# Fitting a minibinder to a glutamine amidotransferase domain

This site on a glutamine amidotransferase domain-containing protein posed a problem of mixed chemistry. A helix presented aromatic and aliphatic side chains alongside lysines, while nearby loops offered prolines, acidic groups and exposed backbone. A binder had to cover nonpolar surface without leaving buried polar groups short of partners.

Target sequence: MLQIIDNGKGAEQIARLVRGQKVVVKPEKADMTSSAFILSDGDMKNQKHNEKIIKGTDKPLLAIGAASIFLVGAYGAKATKGKPEKQVRVKIDHPCSLTLDMKKMFVAFSNCDGVIDELPENFEVFASSKYPEIIGEVEKPFFGVHFNPEMGADGIKIIDNFVKFVEIWEKYHRGK

Starting binder, 73 residues: MKGKLEEVNITINVNGKEFAVVIIFYDKEEKKYTVLLARKRGFLAIEIDEKEVKDKSIIDVIIEKLKKMLDNN

Backbone model:
């Protein structure tokens, strides 16, 4: 069961884009037995609940917007105040599971107030604008996406690619 | 036209390290392959221009790129 953690923004839009079985829950009600997680954008007050989820699972995890800041925060990084643009031009610097069938340069929408500026060494950058836009944990199936793929434009493919990644990750890692 | 994705299960050994090729995706617009290889808990991605496979198999090209990545680290 894929679990969508509703941090306050975009959870219903994400749910409409996810094919297959899913549930939407509040961060304080997360089921840690879930096979995968999508952490939605939303309120920074949810930081501690999201970090508990991030630290408590080894399953595929996609952190969107504010949740991408929570993701790096679980590794000790601080968010930097930035002036995020509503529409960002994103360049794919290195290929990853999330960017299959995407153009090298694409436009995405972003609602998040902070930016990822300090990146823990546990993370790679796969796509960027002025700041990191798609990051991944080097040893865990965790991805951070600072823009909002659920808001449409070229970024919408990210959600479908993550769902495919979960399916393949489970096949490869079944039984550890 | 949409790109073509193939799920595979091909194990290769490069410099004493074992990698599992799990996805080969061909992008018709960019004329490129994106190849996903399994790591312990995640995936490594490699891009291959279709020109690189004119005279070589895609597996040979994957091995060459992995060798370069390992030598640079």
């Amino acid at each position: 069961m894929l679990q969508i953690i509703d941090n306050g923004k975009g959870a219903e839009q994400i749910a409409r884009l996810v094919r297959g079985q899913k549930v939407v829950v509040k961060p304080e009600k997360a089921d840690m037995t879930s096979s995968a997680f999508i952490l939605s954008d939303g309120d920074m007050k949810n930081q501690k609940h999201n970090e508990k989820i991030i630290k408590g699972t080894d399953k595929p995890l996609l952190a969107i917007g504010a949740a991408s800041i929570f993701l790096v925060g679980a590794y000790g990084a601080k968010a930097t105040k930035g002036k995020p643009e509503k529409q960002v031009r994103v360049k794919i610097d290195h290929p990853c599971s999330l960017t299959l069938d995407m153009k090298k340069m694409f436009v995405a929408f972003s609602n998040c107030d902070g930016v990822i500026d300090e990146l823990p060494e546990n993370f790679e950058v796969f796509a960027s604008s002025k700041y990191p836009e798609i990051i991944g944990e080097v040893e865990k199936p965790f991805f951070g996406v600072h823009f909002n793929p659920e808001m449409g434009a070229d970024g919408i493919k990210i959600i479908d690619n993550f769902v495919k990644f979960v399916e393949i990750w489970e096949k490869y890692h079944r039984g550890k | 036209m949409k790109g073509k994705l193939e799920e595979v299960n091909i194990t290769i050994n490069v410099n004493g390290k074992e990698f599992a090729v799990v996805i080969i995706f061909y992008d018709k617009e960019e004329k490129k392959y994106t190849v996903l290889l399994a790591r312990k808990r995640g995936f490594l991605a490699i891009e291959i221009d279709e020109k690189e496979v004119k005279d070589k198999s895609i597996i040979d090209v994957i091995i060459e790129k992995l060798k370069k990545m390992l030598d640079n680290n």

All structures and outcomes were computed rather than measured, with each effect judged by how predicted interfaces scored against one another. Every edit was made to the binder, and each design was compared with the working design, meaning the best one so far.

## Design 1: A38→F

With A38→F, the modelled interface improved greatly. The starting binder could not be placed on the target with confidence, but the new F38, on strand 4, lay against the target's helical residues F165, I168, W169 and Y172. A phenyl ring can cover much more of such a hydrophobic cluster than a methyl group can, which probably gave the binder an anchor. This became the working design.

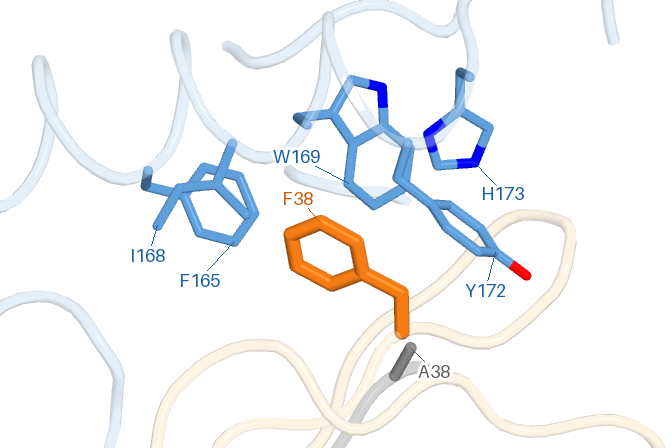
A38→F beside target F165, I168, W169, Y172 and H173, with the old side chain gray, the new one orange and the target's residues blue. Only one of the repeated predictions is pictured each time, with dashes for its possible hydrogen bonds; a bond that most other predictions lack is treated as absent in the text.

## Design 2: F43→H/N73→R

F43→H/N73→R was far superior by the score. On strand 5, F43 had rested against target K140, P141, F143 and F165. H43 kept the last two contacts, added V138 and hydrogen-bonded to the backbone of target E137 and K140, while its own backbone paired with that of V138. Nearby, binder R39 lost its links to target V138 and E139, and binder R41 gained a salt bridge to target D58 and contact with W169.

Histidine plausibly suited this spot by combining a flat ring with polar nitrogens. Loop position 73 made no lasting contact before or after, although neither edit was tested alone. Both were carried forward.

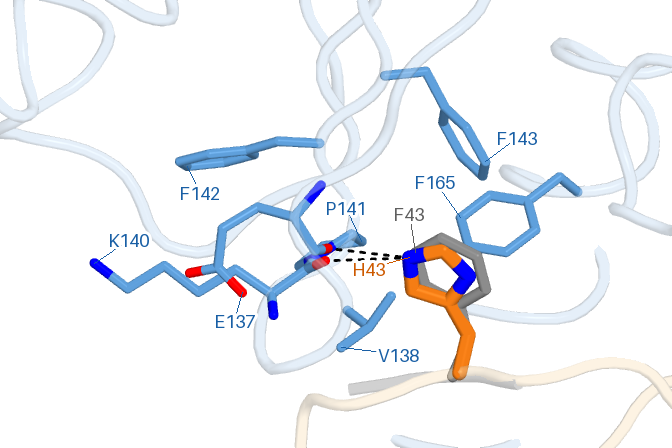
F43→H among target E137, V138, K140, P141, F143 and F165.

## Design 3: N9→H/T11→R/F38→H/R41→E

Predicted affinity decreased sharply with N9→H/T11→R/F38→H/R41→E. H38 lost phenylalanine's contacts with target F165 and H173, and E41 gave up the salt bridge to target D58. Binder H43 also lost two hydrogen bonds. H9 leaned more fully on target Y172, while R11 stayed out of the interface. A more polar anchor and a reversed charge were both plausible causes, and the set was discarded.

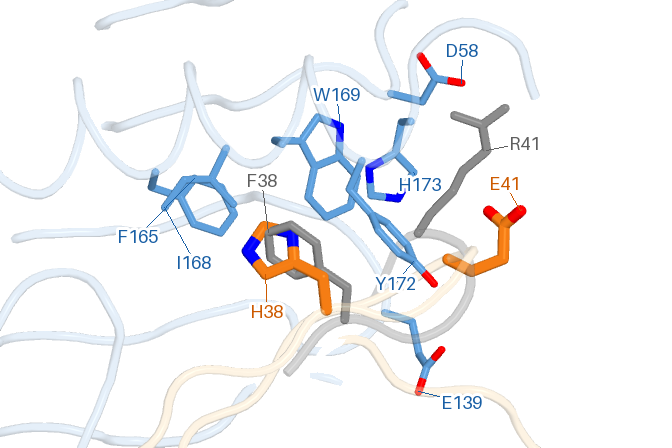
F38→H/R41→E with target D58, E139, F165, I168, W169 and Y172.

## Design 4: K4→A/I23→L/R41→N/V61→A

K4→A/I23→L/R41→N/V61→A left the score about level. N41 traded the salt bridge with target D58 for a backbone hydrogen bond to target K140, perhaps an even exchange. On strand 3, L23 covered target L100 and I168 as isoleucine had, and binder positions 4 and 61 had no persistent partners. The working design stayed as it was.

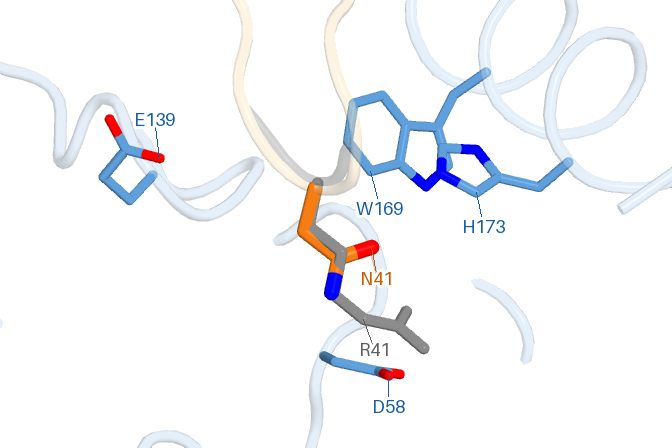
R41→N near target D58, E139, W169 and H173.

## Design 5: I23→L/L36→I

After I23→L/L36→I, predicted affinity was essentially unchanged. L23 kept target I168 but let go of L100, whereas I36 on strand 4 added L100 to its contact with target S97. These isomer swaps seemed merely to redistribute nonpolar packing, and they were not kept.

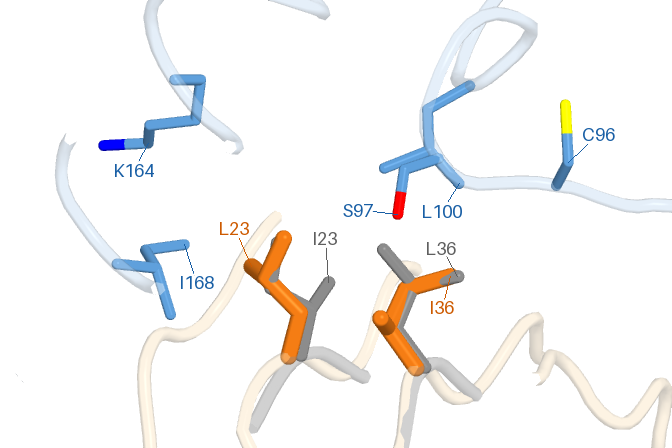
I23→L/L36→I against target C96, S97, L100, K164 and I168.

## Design 6: E7→D

E7→D was inferior by the score. From strand 1, E7 had formed salt bridges with target K164 and K171 and lain against K164 and I168. Aspartate retained only the K164 bridge. With the charge preserved, the shorter reach was the likely problem, and E7 stayed.

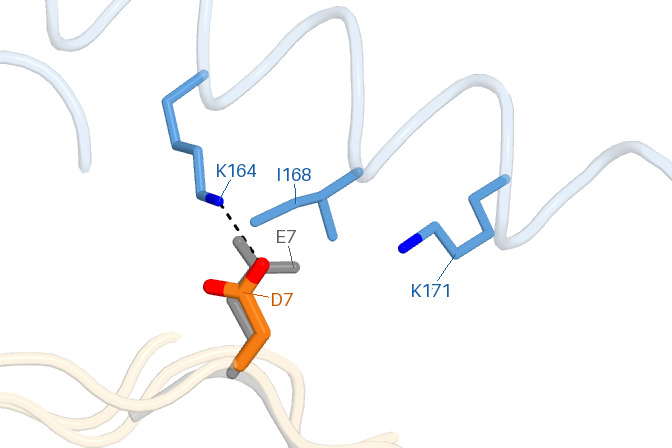
E7→D facing target K164, I168 and K171.

## Design 7: I23→H/L36→F/R41→Y/A45→L

The modelled interface deteriorated severely with I23→H/L36→F/R41→Y/A45→L. No reliable placement remained, so new contacts could not be read. All four original residues had touched the target: I23 at L100 and I168, L36 at S97, R41 at D58 and W169, and A45 at P95 and C96. Added bulk or buried polarity may have spoiled the fit, and none of the edits was retained.

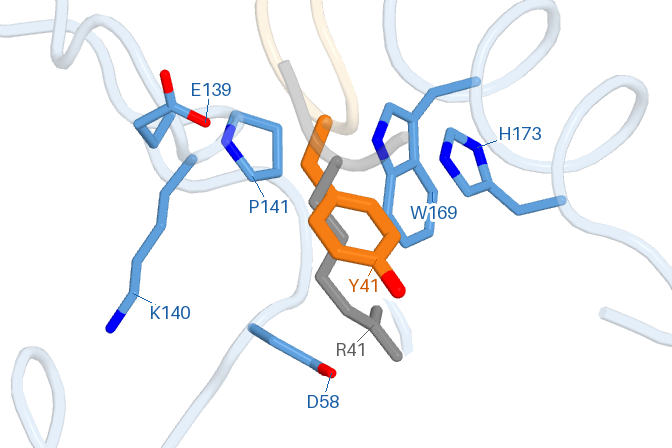
R41→Y with target D58, E139, K140, P141, W169 and H173.

## Design 8: T11→I/G42→N

For T11→I/G42→N, predicted affinity decreased. Binder position 11 remained outside the interface. G42 had grazed target V138, E139 and K140, and N42 similarly brushed V138, E139 and W169. These contacts explained little, though glycine may have allowed a backbone shape that suited neighbouring H43. The pair was dropped.

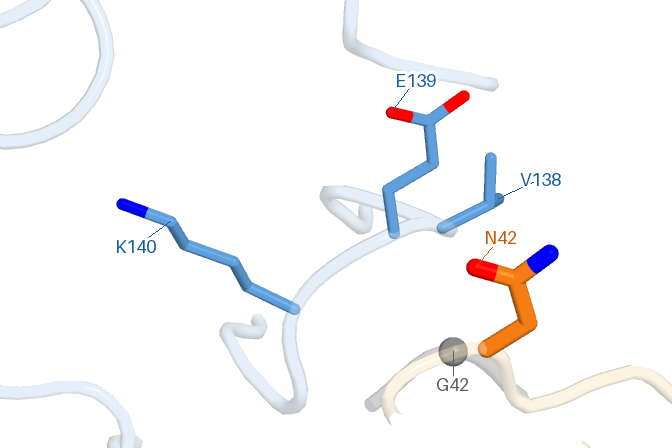
G42→N alongside target V138, E139 and K140.

## Design 9: K40→A/A45→L

K40→A/A45→L proved far inferior by the score, and the binder's position became uncertain. K40 had bonded to target H173 through its backbone, which alanine could in principle also do. A45 had sat against target P95 and C96, where leucine may not have fitted. Both designs containing L45 fared badly, but neither isolated it. The working design stood.

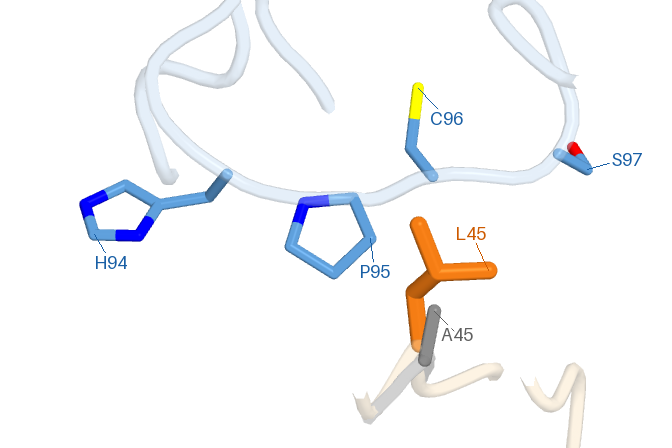
A45→L, laid onto the earlier design's pose, beside target H94, P95, C96 and S97.

## Design 10: T11→V/F25→N

T11→V/F25→N brought a large decrease in predicted affinity. On strand 3, F25 had covered target L100 and D101. N25 still touched L100 and made a hydrogen bond to D101, while V11 found no steady partner. The new bond probably could not repay the loss of a broad aromatic surface. Neither edit was kept.

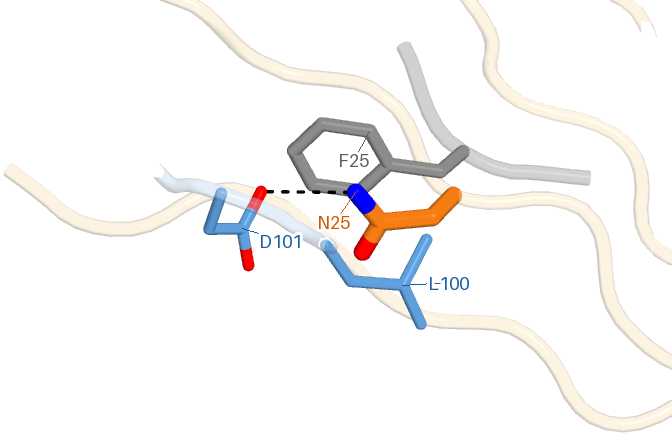
F25→N next to target L100 and D101.

## Design 11: F38→Y/K40→R/R41→Q/I46→K

Under F38→Y/K40→R/R41→Q/I46→K, the modelled interface deteriorated drastically, leaving no trustworthy arrangement of the two chains. Tyrosine might have pushed a hydroxyl into the hydrophobic cluster that held F38, and glutamine could not reproduce the salt bridge to target D58. K40 had bonded to target H173 and I46 had skimmed target P95, so those edits could also have mattered. All four were set aside.

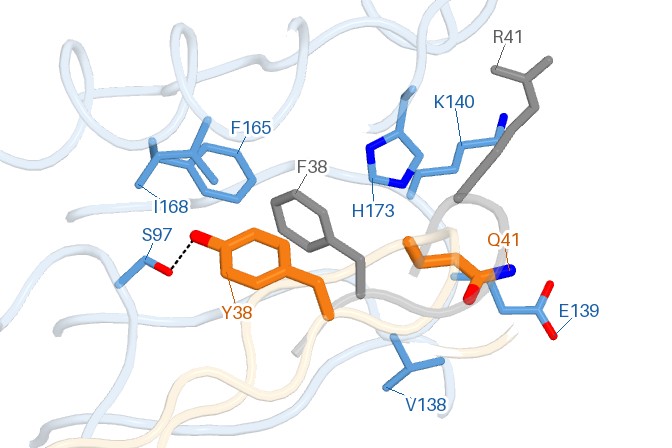
F38→Y/R41→Q with target V138, E139, K140, F165, I168 and H173.

## Design 12: L5→Q/L36→M

By the score, L5→Q/L36→M was inferior. M36 reached target C96 and L100 as well as S97, and Q5 brushed target K164 in addition to L100. More contacts therefore did not mean a better design. Losing hydrophobic character on strand 1 was one possible cause, and both leucines stayed.

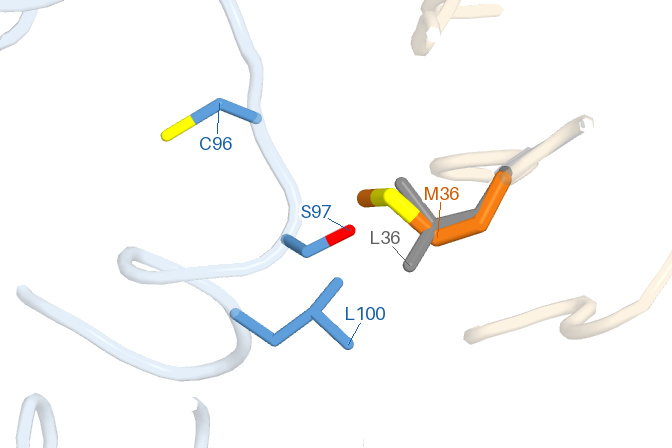
L36→M near target C96, S97 and L100.

## Design 13: K4→L/R41→I/G42→Y/H43→R

Predicted affinity decreased steeply for K4→L/R41→I/G42→Y/H43→R, and the binder could no longer be placed reliably. K4 had lacked a regular partner, but binder residues 41–43 had met target D58 and the stretch from E137 to F143. Replacing all three probably disrupted the hydrogen bonding around H43. The set was rejected.

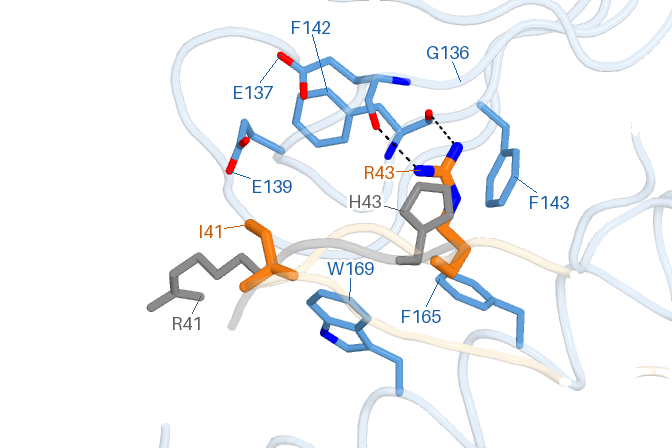
R41→I/H43→R among target E137, E139, F142, F143, F165 and W169.

## Design 14: N9→P

N9→P made the modelled interface deteriorate greatly. This loop asparagine had only grazed target Y172, so losing that contact seemed too small an explanation. Binder R41 also lost target D58 and W169. Proline restricts the backbone and lacks an amide hydrogen, so it may have distorted the binder itself. N9 was retained.

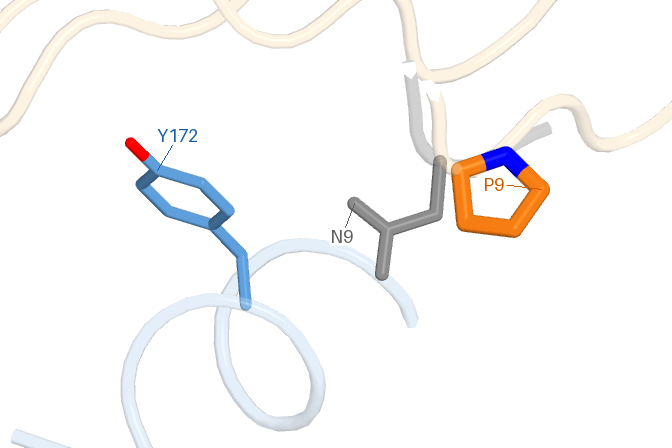
N9→P beside target Y172.

## Design 15: L5→A

L5→A was far inferior by the score. Both side chains touched target L100 only lightly, so direct contact did not explain the result. Elsewhere, binder E7 slipped off target I168 and binder R41 lost its packing against target D58. Together with the Q5 design, this suggested that leucine supported the binder's own structure, and it stayed.

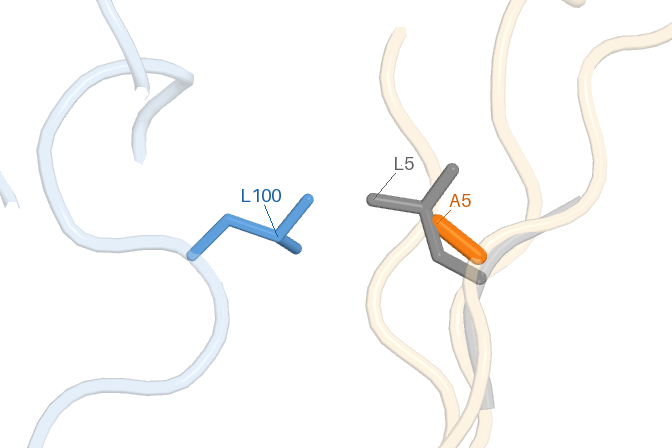
L5→A near target L100.

## Design 16: E7→I

With E7→I, predicted affinity decreased. Isoleucine preserved the contact with target I168 but could not form salt bridges to K164 or K171. Aspartate had offered charge without reach, and isoleucine offered packing without charge. Glutamate apparently supplied all of these, and it remained.

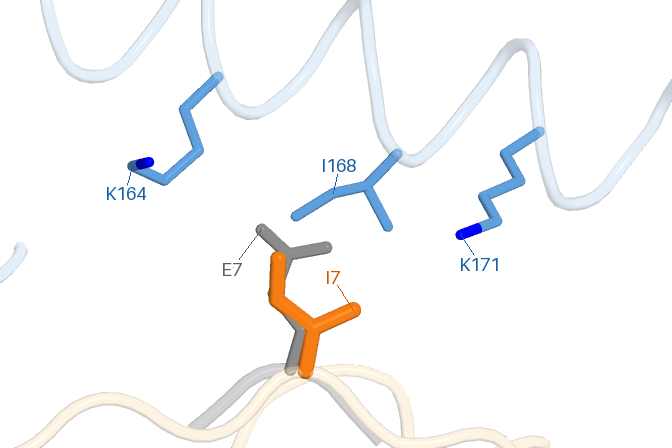
E7→I facing target K164, I168 and K171.

## Design 17: G3→N/L36→V/R41→N/E47→Y

The modelled interface improved with G3→N/L36→V/R41→N/E47→Y. N3 made a hydrogen bond to target D101, where glycine had offered no stable contact. N41 gave up target D58 and W169 for hydrogen bonds to the target's K140 backbone and to H173. V36 only brushed target S97 and L100, and Y47 lay against target P95 as glutamate had. Binder E18 also gained a salt bridge to target K176.

The new polar contacts plausibly helped, but no single edit could be credited, especially as R41→N had earlier appeared in a neutral set. All four were carried forward.

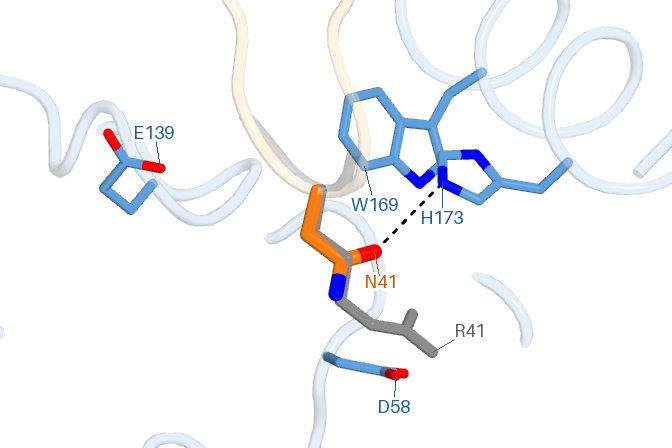
R41→N with target D58, E139, W169 and H173.

## The resulting binder

Design 17 was the best overall, far superior to the start by the score and with a confidently predicted interface. It carried G3→N/L36→V/A38→F/R41→N/F43→H/E47→Y/N73→R.

Final sequence: MKNKLEEVNITINVNGKEFAVVIIFYDKEEKKYTVVLFRKNGHLAIYIDEKEVKDKSIIDVIIEKLKKMLDNR

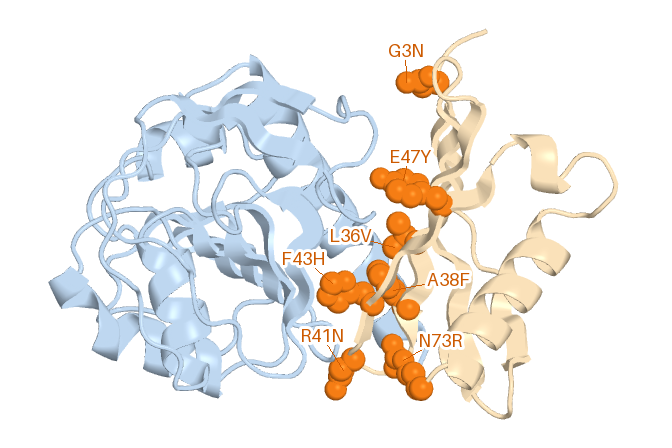
The whole final complex, with the target pale blue, the binder pale orange and side chains that differ from the start as orange spheres.

## What this target wanted from a binder

The predictions favored a phenylalanine at binder position 38, set against target F165, I168, W169 and Y172, and a histidine at 43 that could both pack and bond to the target's backbone. Around these, they favored nonpolar cover for target L100 from an aliphatic residue at 23 and, probably, an aromatic one at 25. Glutamate was the preferred partner at 7 for the helix lysines, although only its K171 bridge persisted in the final model. Asparagines at 3 and 41 supplied further hydrogen bonds.

The predictions argued against proline at 9 and against trimming L5, even though both positions hardly met the target. With less certainty, because the edits came in groups, they also disfavored more polar rings at 38 and larger side chains at 42 and 45.